Scientist: A glutamate in a loop, beside strands bearing leucine and valine, marks this site on an RNA-binding S4 domain-containing protein from Betaproteobacteria.

The target is: MSADADRIRLDKWLWAARFFKTRSLASQAIDLGRIRIEGERIKPAREARVGDLLDVQVGDQRLQVVIRALSTQRGPASVARELYLETAESIARRKRRNEQRAAEPVQSIKGRPTKRDRRELGKIFRG

The starting nanobody is: QVQLQESGGGLVQAGGSLRLSCAASGNISSFLQMGWYRQAPGKEREFVAAILRSGETYYADSVKGRFTISRDNAKNTVYLQMNSLKPEDTAVYYCASGSRRYWGQGTQVTVSS

A model of the two together, with the target as the first chain:
């Protein structure tokens, strides 16, 4: 039987990796089908495993990551980002969305976040 | 239903190389990910390497730089090239697909000092 750091529920891992501010929010996202492993819905009790290919939806952002390491601790963002690797497809998808939003008329983007708001969102997502 | 069969295991001295193969009965490009896993005696099965449908590859930190995963879609086969082998790499190696629903029988790799 591994140490606690080697066996962790996916909802706790998502919180430790800073995809969600609380474990409860991560569990809720799993229940709503916003977290998938290899495209399949999962239960909150599912354990995180190194090598899992995750689709993670937070708000209107979607990321695809491979779990690189497990942690029971929620550290600073720089440490949390070492727990996973975002796929090239996911990075490209985010870039296309950013370009699409930049090309939209300003009127249709009412309520656009400030630079500060974008910086805080960036703490949750790479890039 | 997909059947997976590993081959290429054996006994090798530390510093040596082996190439594992995983032949699949089904179309491997239908899976989002194919991967290699290993299990040493008394330990849980652990991730080694993955190759995504896109061709991107990912490695456990313990093998990065020494192991290379690849595939040949025409032969429906996934490979693991293992270089600079260490006694710590001794394990039964498995290939897997489909959210780890399909597993091979495993092939033993033993690295002597």
């Amino acid at each position: 039987m591994s140490a606690d750091a080697d066996r962790i529920r996916l909802d706790k891992w998502l919180w430790a990796a800073r995809f969600f501010k609380t474990r409860s929010l991560a569990s809720q996202a799993i229940d709503l089908g916003r977290i998938r492993i290899e495209g399949e819905r999962i239960k909150p009790a599912r354990e995180a495993r190194v090598g899992d290919l995750l689709d993670v939806q937070v708000g209107d952002q979607r990321l695809q990551v491979v779990i690189r390491a497990l942690s029971t601790q929620r550290g600073p963002a720089s440490v949390a980002r070492e727990l996973y690797l975002e796929t090239a497809e996911s990075i490209a998808r985010r870039k296309r969305r950013n370009e699409q939003r930049a090309a939209e008329p300003v009127q249709s983007i009412k309520g656009r976040p400030t630079k500060r708001d974008r910086r805080e969102l960036g703490k949750i997502f790479r890039g | 239903q997909v059947q997976l069969q590993e081959s290429g295991g054996g006994l090798v001295q530390a510093g040596g190389s082996l190439r594992l193969s995983c032949a699949a009965s089904g179309n491997i490009s239908s899976f989002l990910q194919m991967g290699w896993y290993r299990q040493a005696p008394g330990k849980e099965r652990e991730f080694v390497a993955a190759i995504l449908r896109s061709g991107e590859t990912y490695y456990a930190d313990s093998v990065k730089g020494r192991f290379t995963i690849s595939r040949d879609n025409a032969k429906n086969t996934v490979y693991l090239q293992m270089n600079s082998l260490k006694p710590e790499d001794t394990a039964v190696y498995y290939c897997a697909s489909g959210s780890r629903r399909y597993w091979g029988q495993g092939t033993q790799v033993t690295v002597s000092s």

Colleague: The structures and binding outcomes are all computed predictions, not measurements. Numbering runs sequentially along each chain, with no antibody scheme.

Scientist: Does Y58H, in the binder's CDR2, leave affinity intact?

Colleague: No, predicted affinity drops sharply. Binder Tyr58 rests against target Val66 and Leu85, whereas histidine reaches only Val66. The smaller, more polar ring probably covers these hydrophobic residues poorly. The starting design remains the incumbent, our best so far.

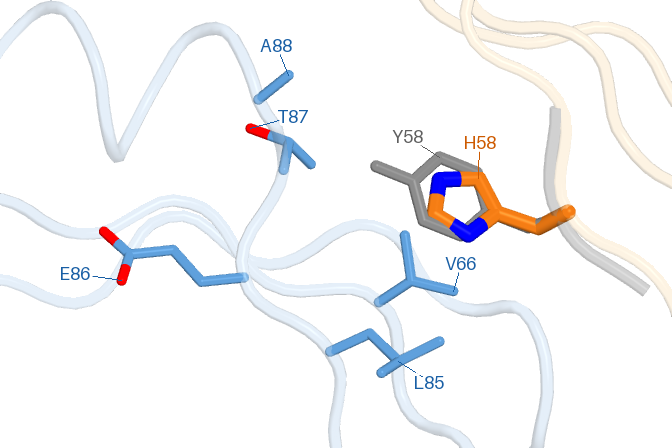
Y58H is shown near target Val66 and Leu85, with the old side chain gray, the new one orange and target residues blue. Dashes in these pictures mark polar contacts in a single prediction; some don't hold up in repeat predictions, and the text doesn't count them.

Scientist: Before I order Q33K, M34I and S99G together, do they hurt binding?

Colleague: No, they are predicted to help, and this mutant becomes the incumbent. Binder Lys33 turns a hydrogen bond with target Glu38 into a salt bridge and keeps the bond to target Gly51's backbone. Binder Gly99 retains its backbone bond to Glu38, Ile34 makes no steady contact, and Arg100 loses its salt bridge to target Asp52. The new charge pair may explain the gain, but no swap is isolated.

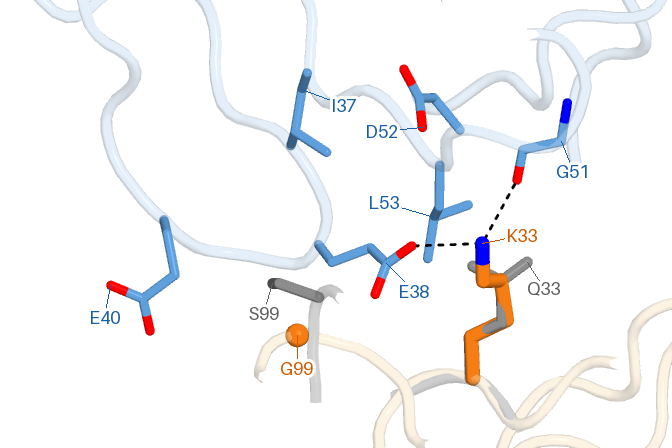
Q33K and S99G are shown with target Glu38, Gly51, Asp52 and Leu53.

Scientist: Do K33Q, I34M and R101T weaken the interaction?

Colleague: Yes, the predicted interaction is far weaker. No reliable bound arrangement emerges, so contacts cannot apportion the blame.

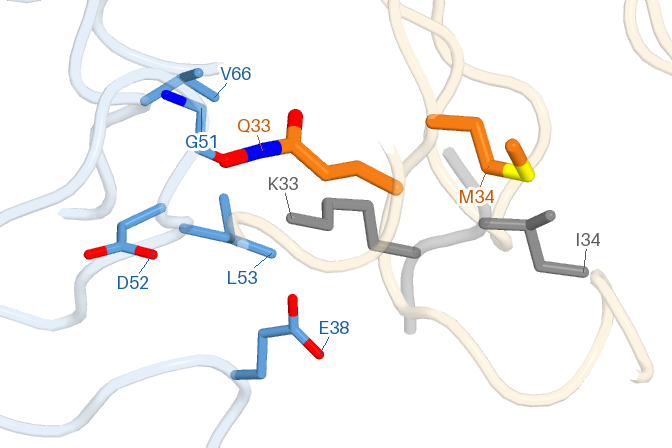
K33Q and I34M are shown with target Glu38, Gly51 and Leu53.

Scientist: Can you tell me whether R101S, in CDR3, improves or worsens binding?

Colleague: Neither; the prediction looks neutral. Binder Arg101 has no steady target contact in this incumbent, and serine makes none either. Arginine stays.

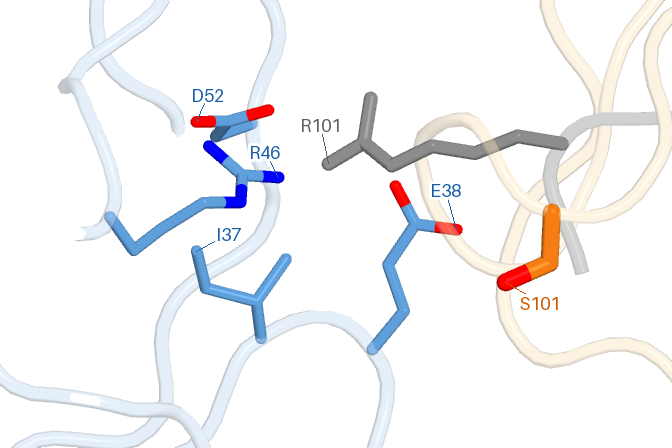
R101S is shown with target Glu38, Arg46 and Asp52.

Scientist: Can L32I, in CDR1, be regarded as beneficial?

Colleague: Yes, it benefits predicted binding and joins the incumbent. Both side chains lie against target Glu38, so the contacts don't explain the gain.

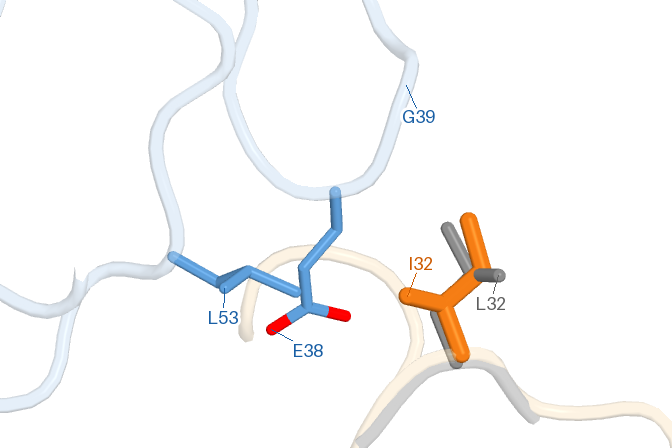
L32I is shown with target Glu38, Gly39 and Leu53.

Scientist: Does E56V, in CDR2, leave affinity intact?

Colleague: No, computed affinity falls steeply. Binder Glu56 sits against target Thr87 and Ala88 and hydrogen-bonds to the Ala88 backbone. Valine only grazes Ala88, and its side chain cannot form that bond, a likely cause. Binder Tyr58 also trades target Leu85 for Gly51, while binder Ser54 picks up target Glu89.

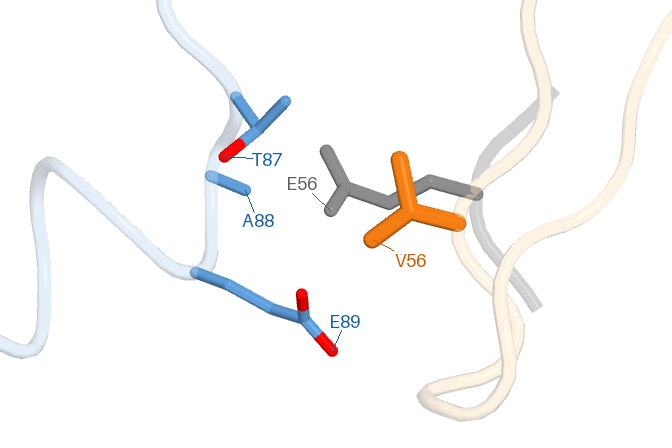
E56V is shown with target Thr87, Ala88 and Glu89.

Scientist: Before K33N goes on the order sheet, does it hurt binding?

Colleague: Yes, predicted binding suffers badly, with no dependable model of the complex. Short, neutral asparagine probably cannot link target Glu38 and Gly51 as lysine does.

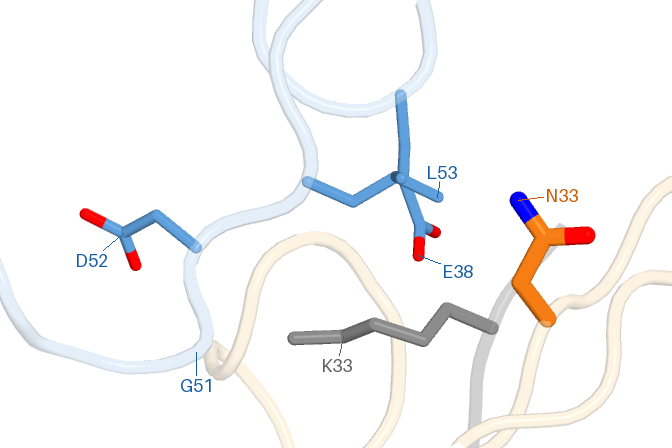
K33N is shown with target Glu38, Gly51 and Leu53.

Scientist: Does K33Q alone weaken the interaction?

Colleague: Yes, the modelled interaction weakens, though less than with asparagine. Glutamine still touches target Leu53 and hydrogen-bonds to target Glu38 and the Gly51 backbone. The salt bridge is what disappears, suggesting that charge matters as well as reach.

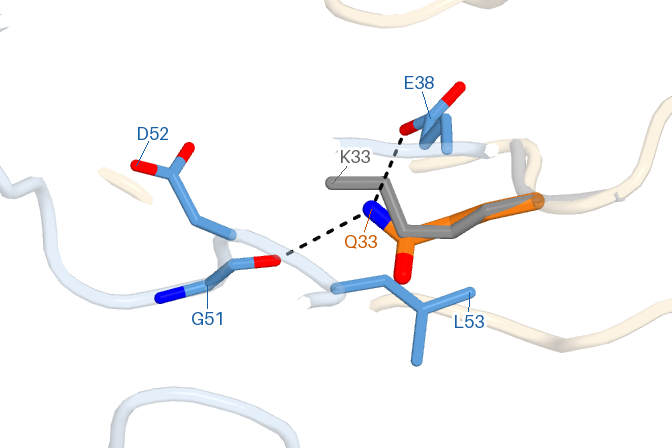
K33Q is shown with target Glu38, Gly51 and Leu53.

Scientist: Does Y58F improve or worsen binding?

Colleague: It improves predicted binding, giving a new incumbent. Binder Phe58 keeps target Val66 and Leu85 and adds Thr87. Shedding the hydroxyl may let the ring settle better on this largely nonpolar patch.

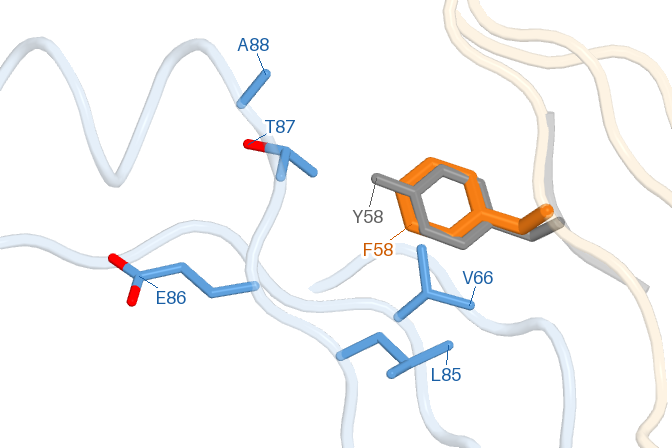
Y58F is shown with target Val66, Leu85 and Thr87.

Scientist: Can I32L, K33L and G99S together be considered beneficial?

Colleague: No, they are predicted to be highly detrimental. Binder Leu33 touches target Leu53 but loses the Glu38 salt bridge and Gly51 bond. Binder Leu32 and Ser99 both touch Glu38, though position 99 loses its backbone bond. These polar losses seem to outweigh a new bond from binder Arg100 to target Val50's backbone.

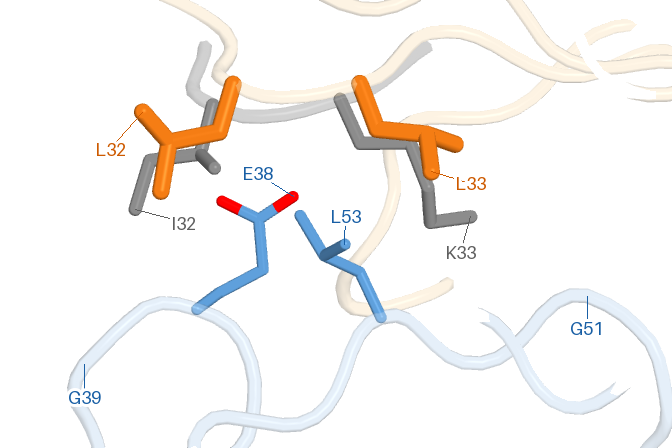
K33L and I32L are shown with target Glu38, Gly51 and Leu53.

Scientist: Does affinity survive F58N intact?

Colleague: No, expected affinity drops a long way. Asparagine keeps target Val66 but loses Leu85 and Thr87. As with histidine, a smaller polar side chain seems ill suited here.

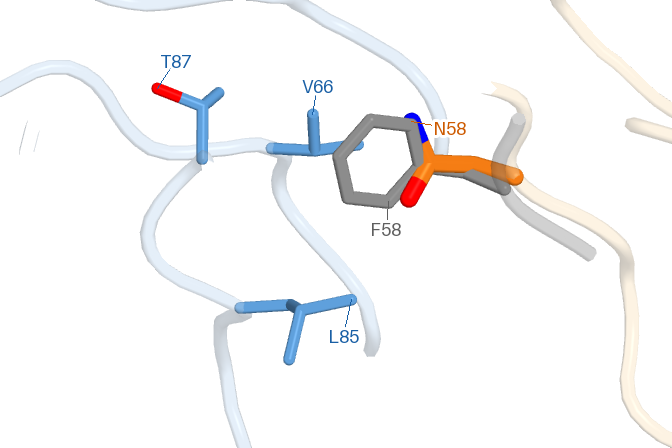
F58N is shown with target Val66, Leu85 and Thr87.

Scientist: Before I order the mutant with I32K, K33L and G99S, does binding suffer?

Colleague: Yes, severely, in the prediction. Binder Lys32 touches target Glu38 and Leu53 without a salt bridge, and binder Leu33 keeps only Leu53. Binder Ser99 leaves Glu38 for target Ile37 and Arg46, while binder Arg100 and Arg101 lose target Arg49 and Glu40, respectively. In this combination, a neighbouring lysine apparently cannot replace Lys33.

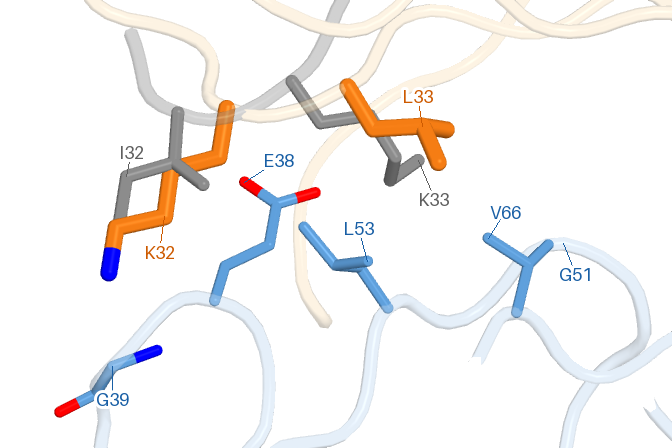
K33L and I32K are shown with target Glu38, Gly51 and Leu53.

Scientist: Do E56L, R100W and R101K weaken the interaction?

Colleague: Yes, the computed interaction weakens greatly. The original residues contact target Thr87, Ala88, Arg49 and Glu40, but the mutant's placement is too uncertain to say which contacts survive.

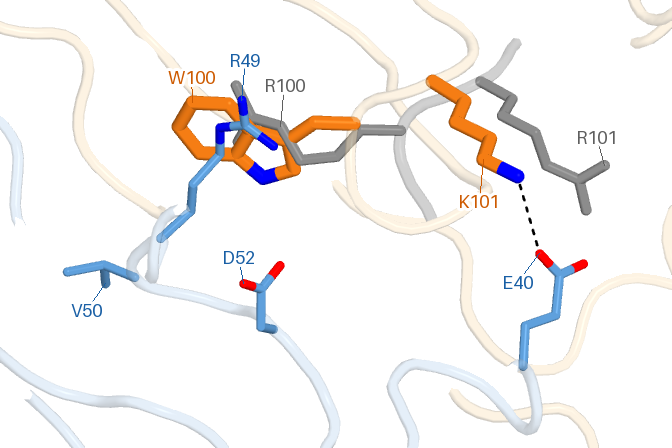
R100W and R101K are shown with target Glu40, Arg49 and Asp52.

Scientist: Does R101K by itself improve or worsen binding?

Colleague: Neither; predicted binding is about the same, and the incumbent stays. Here binder Arg101 does form a salt bridge with target Glu40, while lysine makes no lasting contact, so that bridge appears dispensable.

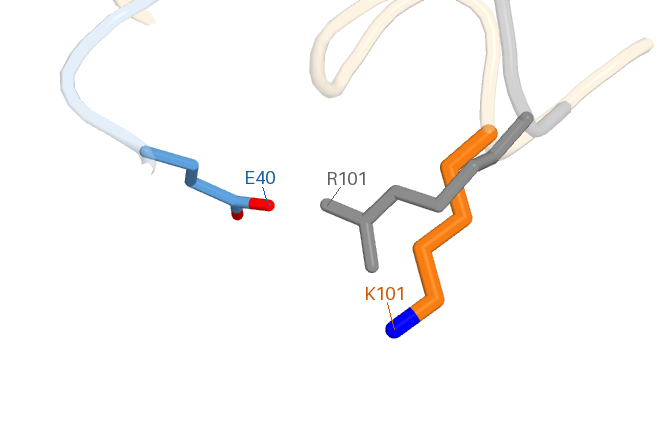
R101K is shown with target Glu40.

Scientist: Can K33V, F58W and R100E be regarded as beneficial?

Colleague: No, the prediction is strongly detrimental, with no trustworthy bound structure. Valine cannot make lysine's salt bridge to target Glu38, but the swaps' separate effects are unknown.

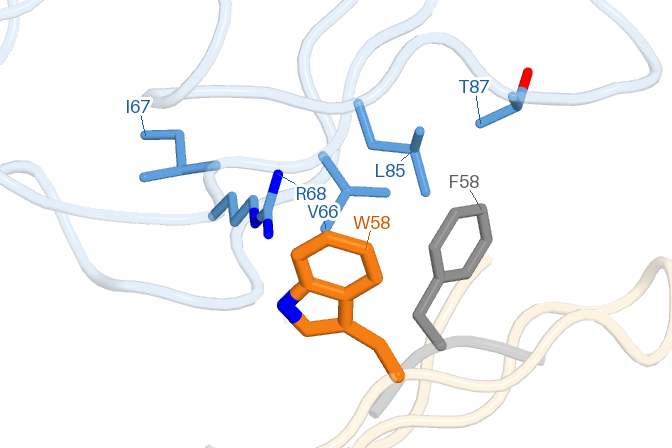
F58W is shown with target Val66, Leu85 and Thr87.

Scientist: Do E56L, F58W and G98K leave affinity intact?

Colleague: No, modelled affinity plunges. Binder Gly98 only brushes target Glu38 in the incumbent, and the mutant cannot be placed reliably. Added bulk or the loss of binder Glu56's hydrogen bond could contribute.

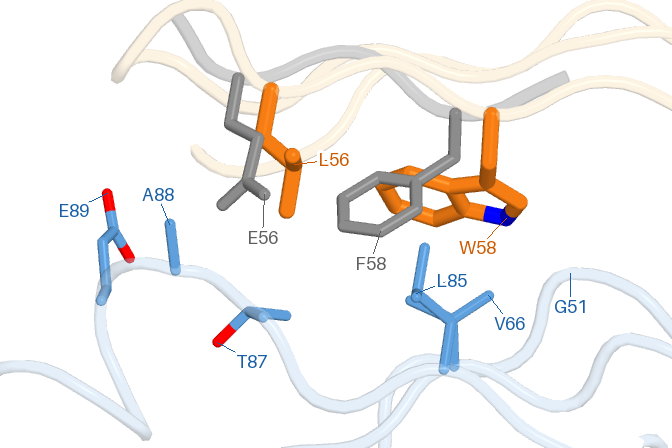
F58W and E56L are shown with target Val66, Leu85, Thr87 and Ala88.

Scientist: Before I order E56L alone, does it hurt binding?

Colleague: Yes, predicted binding suffers heavily. Leucine still lies against target Thr87 and Ala88, and binder Ile32 gains target Leu53, but the bond to the Ala88 backbone is gone. Together with valine, this suggests that nonpolar contact cannot replace it.

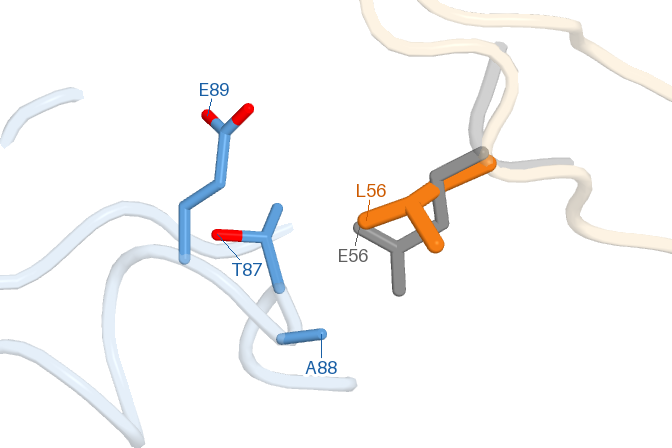
E56L is shown with target Thr87, Ala88 and Glu89.

Scientist: Do K33T, L52Y and R100D weaken the interaction?

Colleague: Yes, it is predicted to be much weaker, and the binder shifts. Binder Thr33 hydrogen-bonds to target Glu38 without a salt bridge. Binder Tyr52 keeps target Leu53 and trades Thr87 for Val66 and a bond to the Gly51 backbone. Binder Asp100 leaves target Arg49 and scarcely reaches Arg46. Binder Phe58 loses target Thr87, binder Asp61 its bridge to target Arg68, and binder Gly99 its bond to Glu38. No single swap can be blamed.

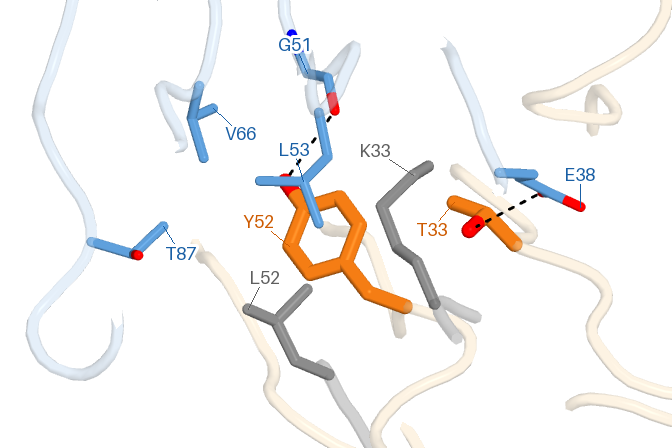
K33T and L52Y are shown with target Glu38, Gly51, Leu53 and Val66.

Scientist: Which design comes out best?

Colleague: The incumbent carrying L32I, Q33K, M34I, Y58F and S99G. It has a confidently modelled interface and is predicted to bind far better than the start.

Its sequence is: QVQLQESGGGLVQAGGSLRLSCAASGNISSFIKIGWYRQAPGKEREFVAAILRSGETFYADSVKGRFTISRDNAKNTVYLQMNSLKPEDTAVYYCASGGRRYWGQGTQVTVSS

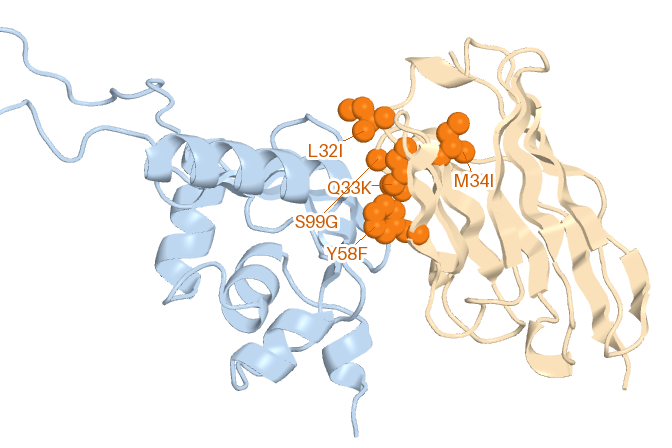
The final complex shows the target in pale blue and the binder in pale orange, with side chains that differ from the start as orange spheres.

Scientist: So what does this target want from a binder?

Colleague: The predictions favor a long, positive side chain at binder position 33, where lysine links target Glu38 and the Gly51 backbone. They favor glutamate at 56, accepting a hydrogen bond from target Ala88's backbone, and phenylalanine at 58, covering target Val66, Leu85 and Thr87. Isoleucine is preferred to leucine at 32.

Binder Ile34 and Gly99 are carried forward without individual evidence. The same goes for binder Phe47 against target Val50 and Gly51, binder Leu52 against target Leu53 and Thr87, and binder Asp61 paired with target Arg68. Binder position 101 tolerates serine or lysine. The predictions argue against neutral side chains at 33, hydrophobic ones at 56 and smaller polar ones at 58.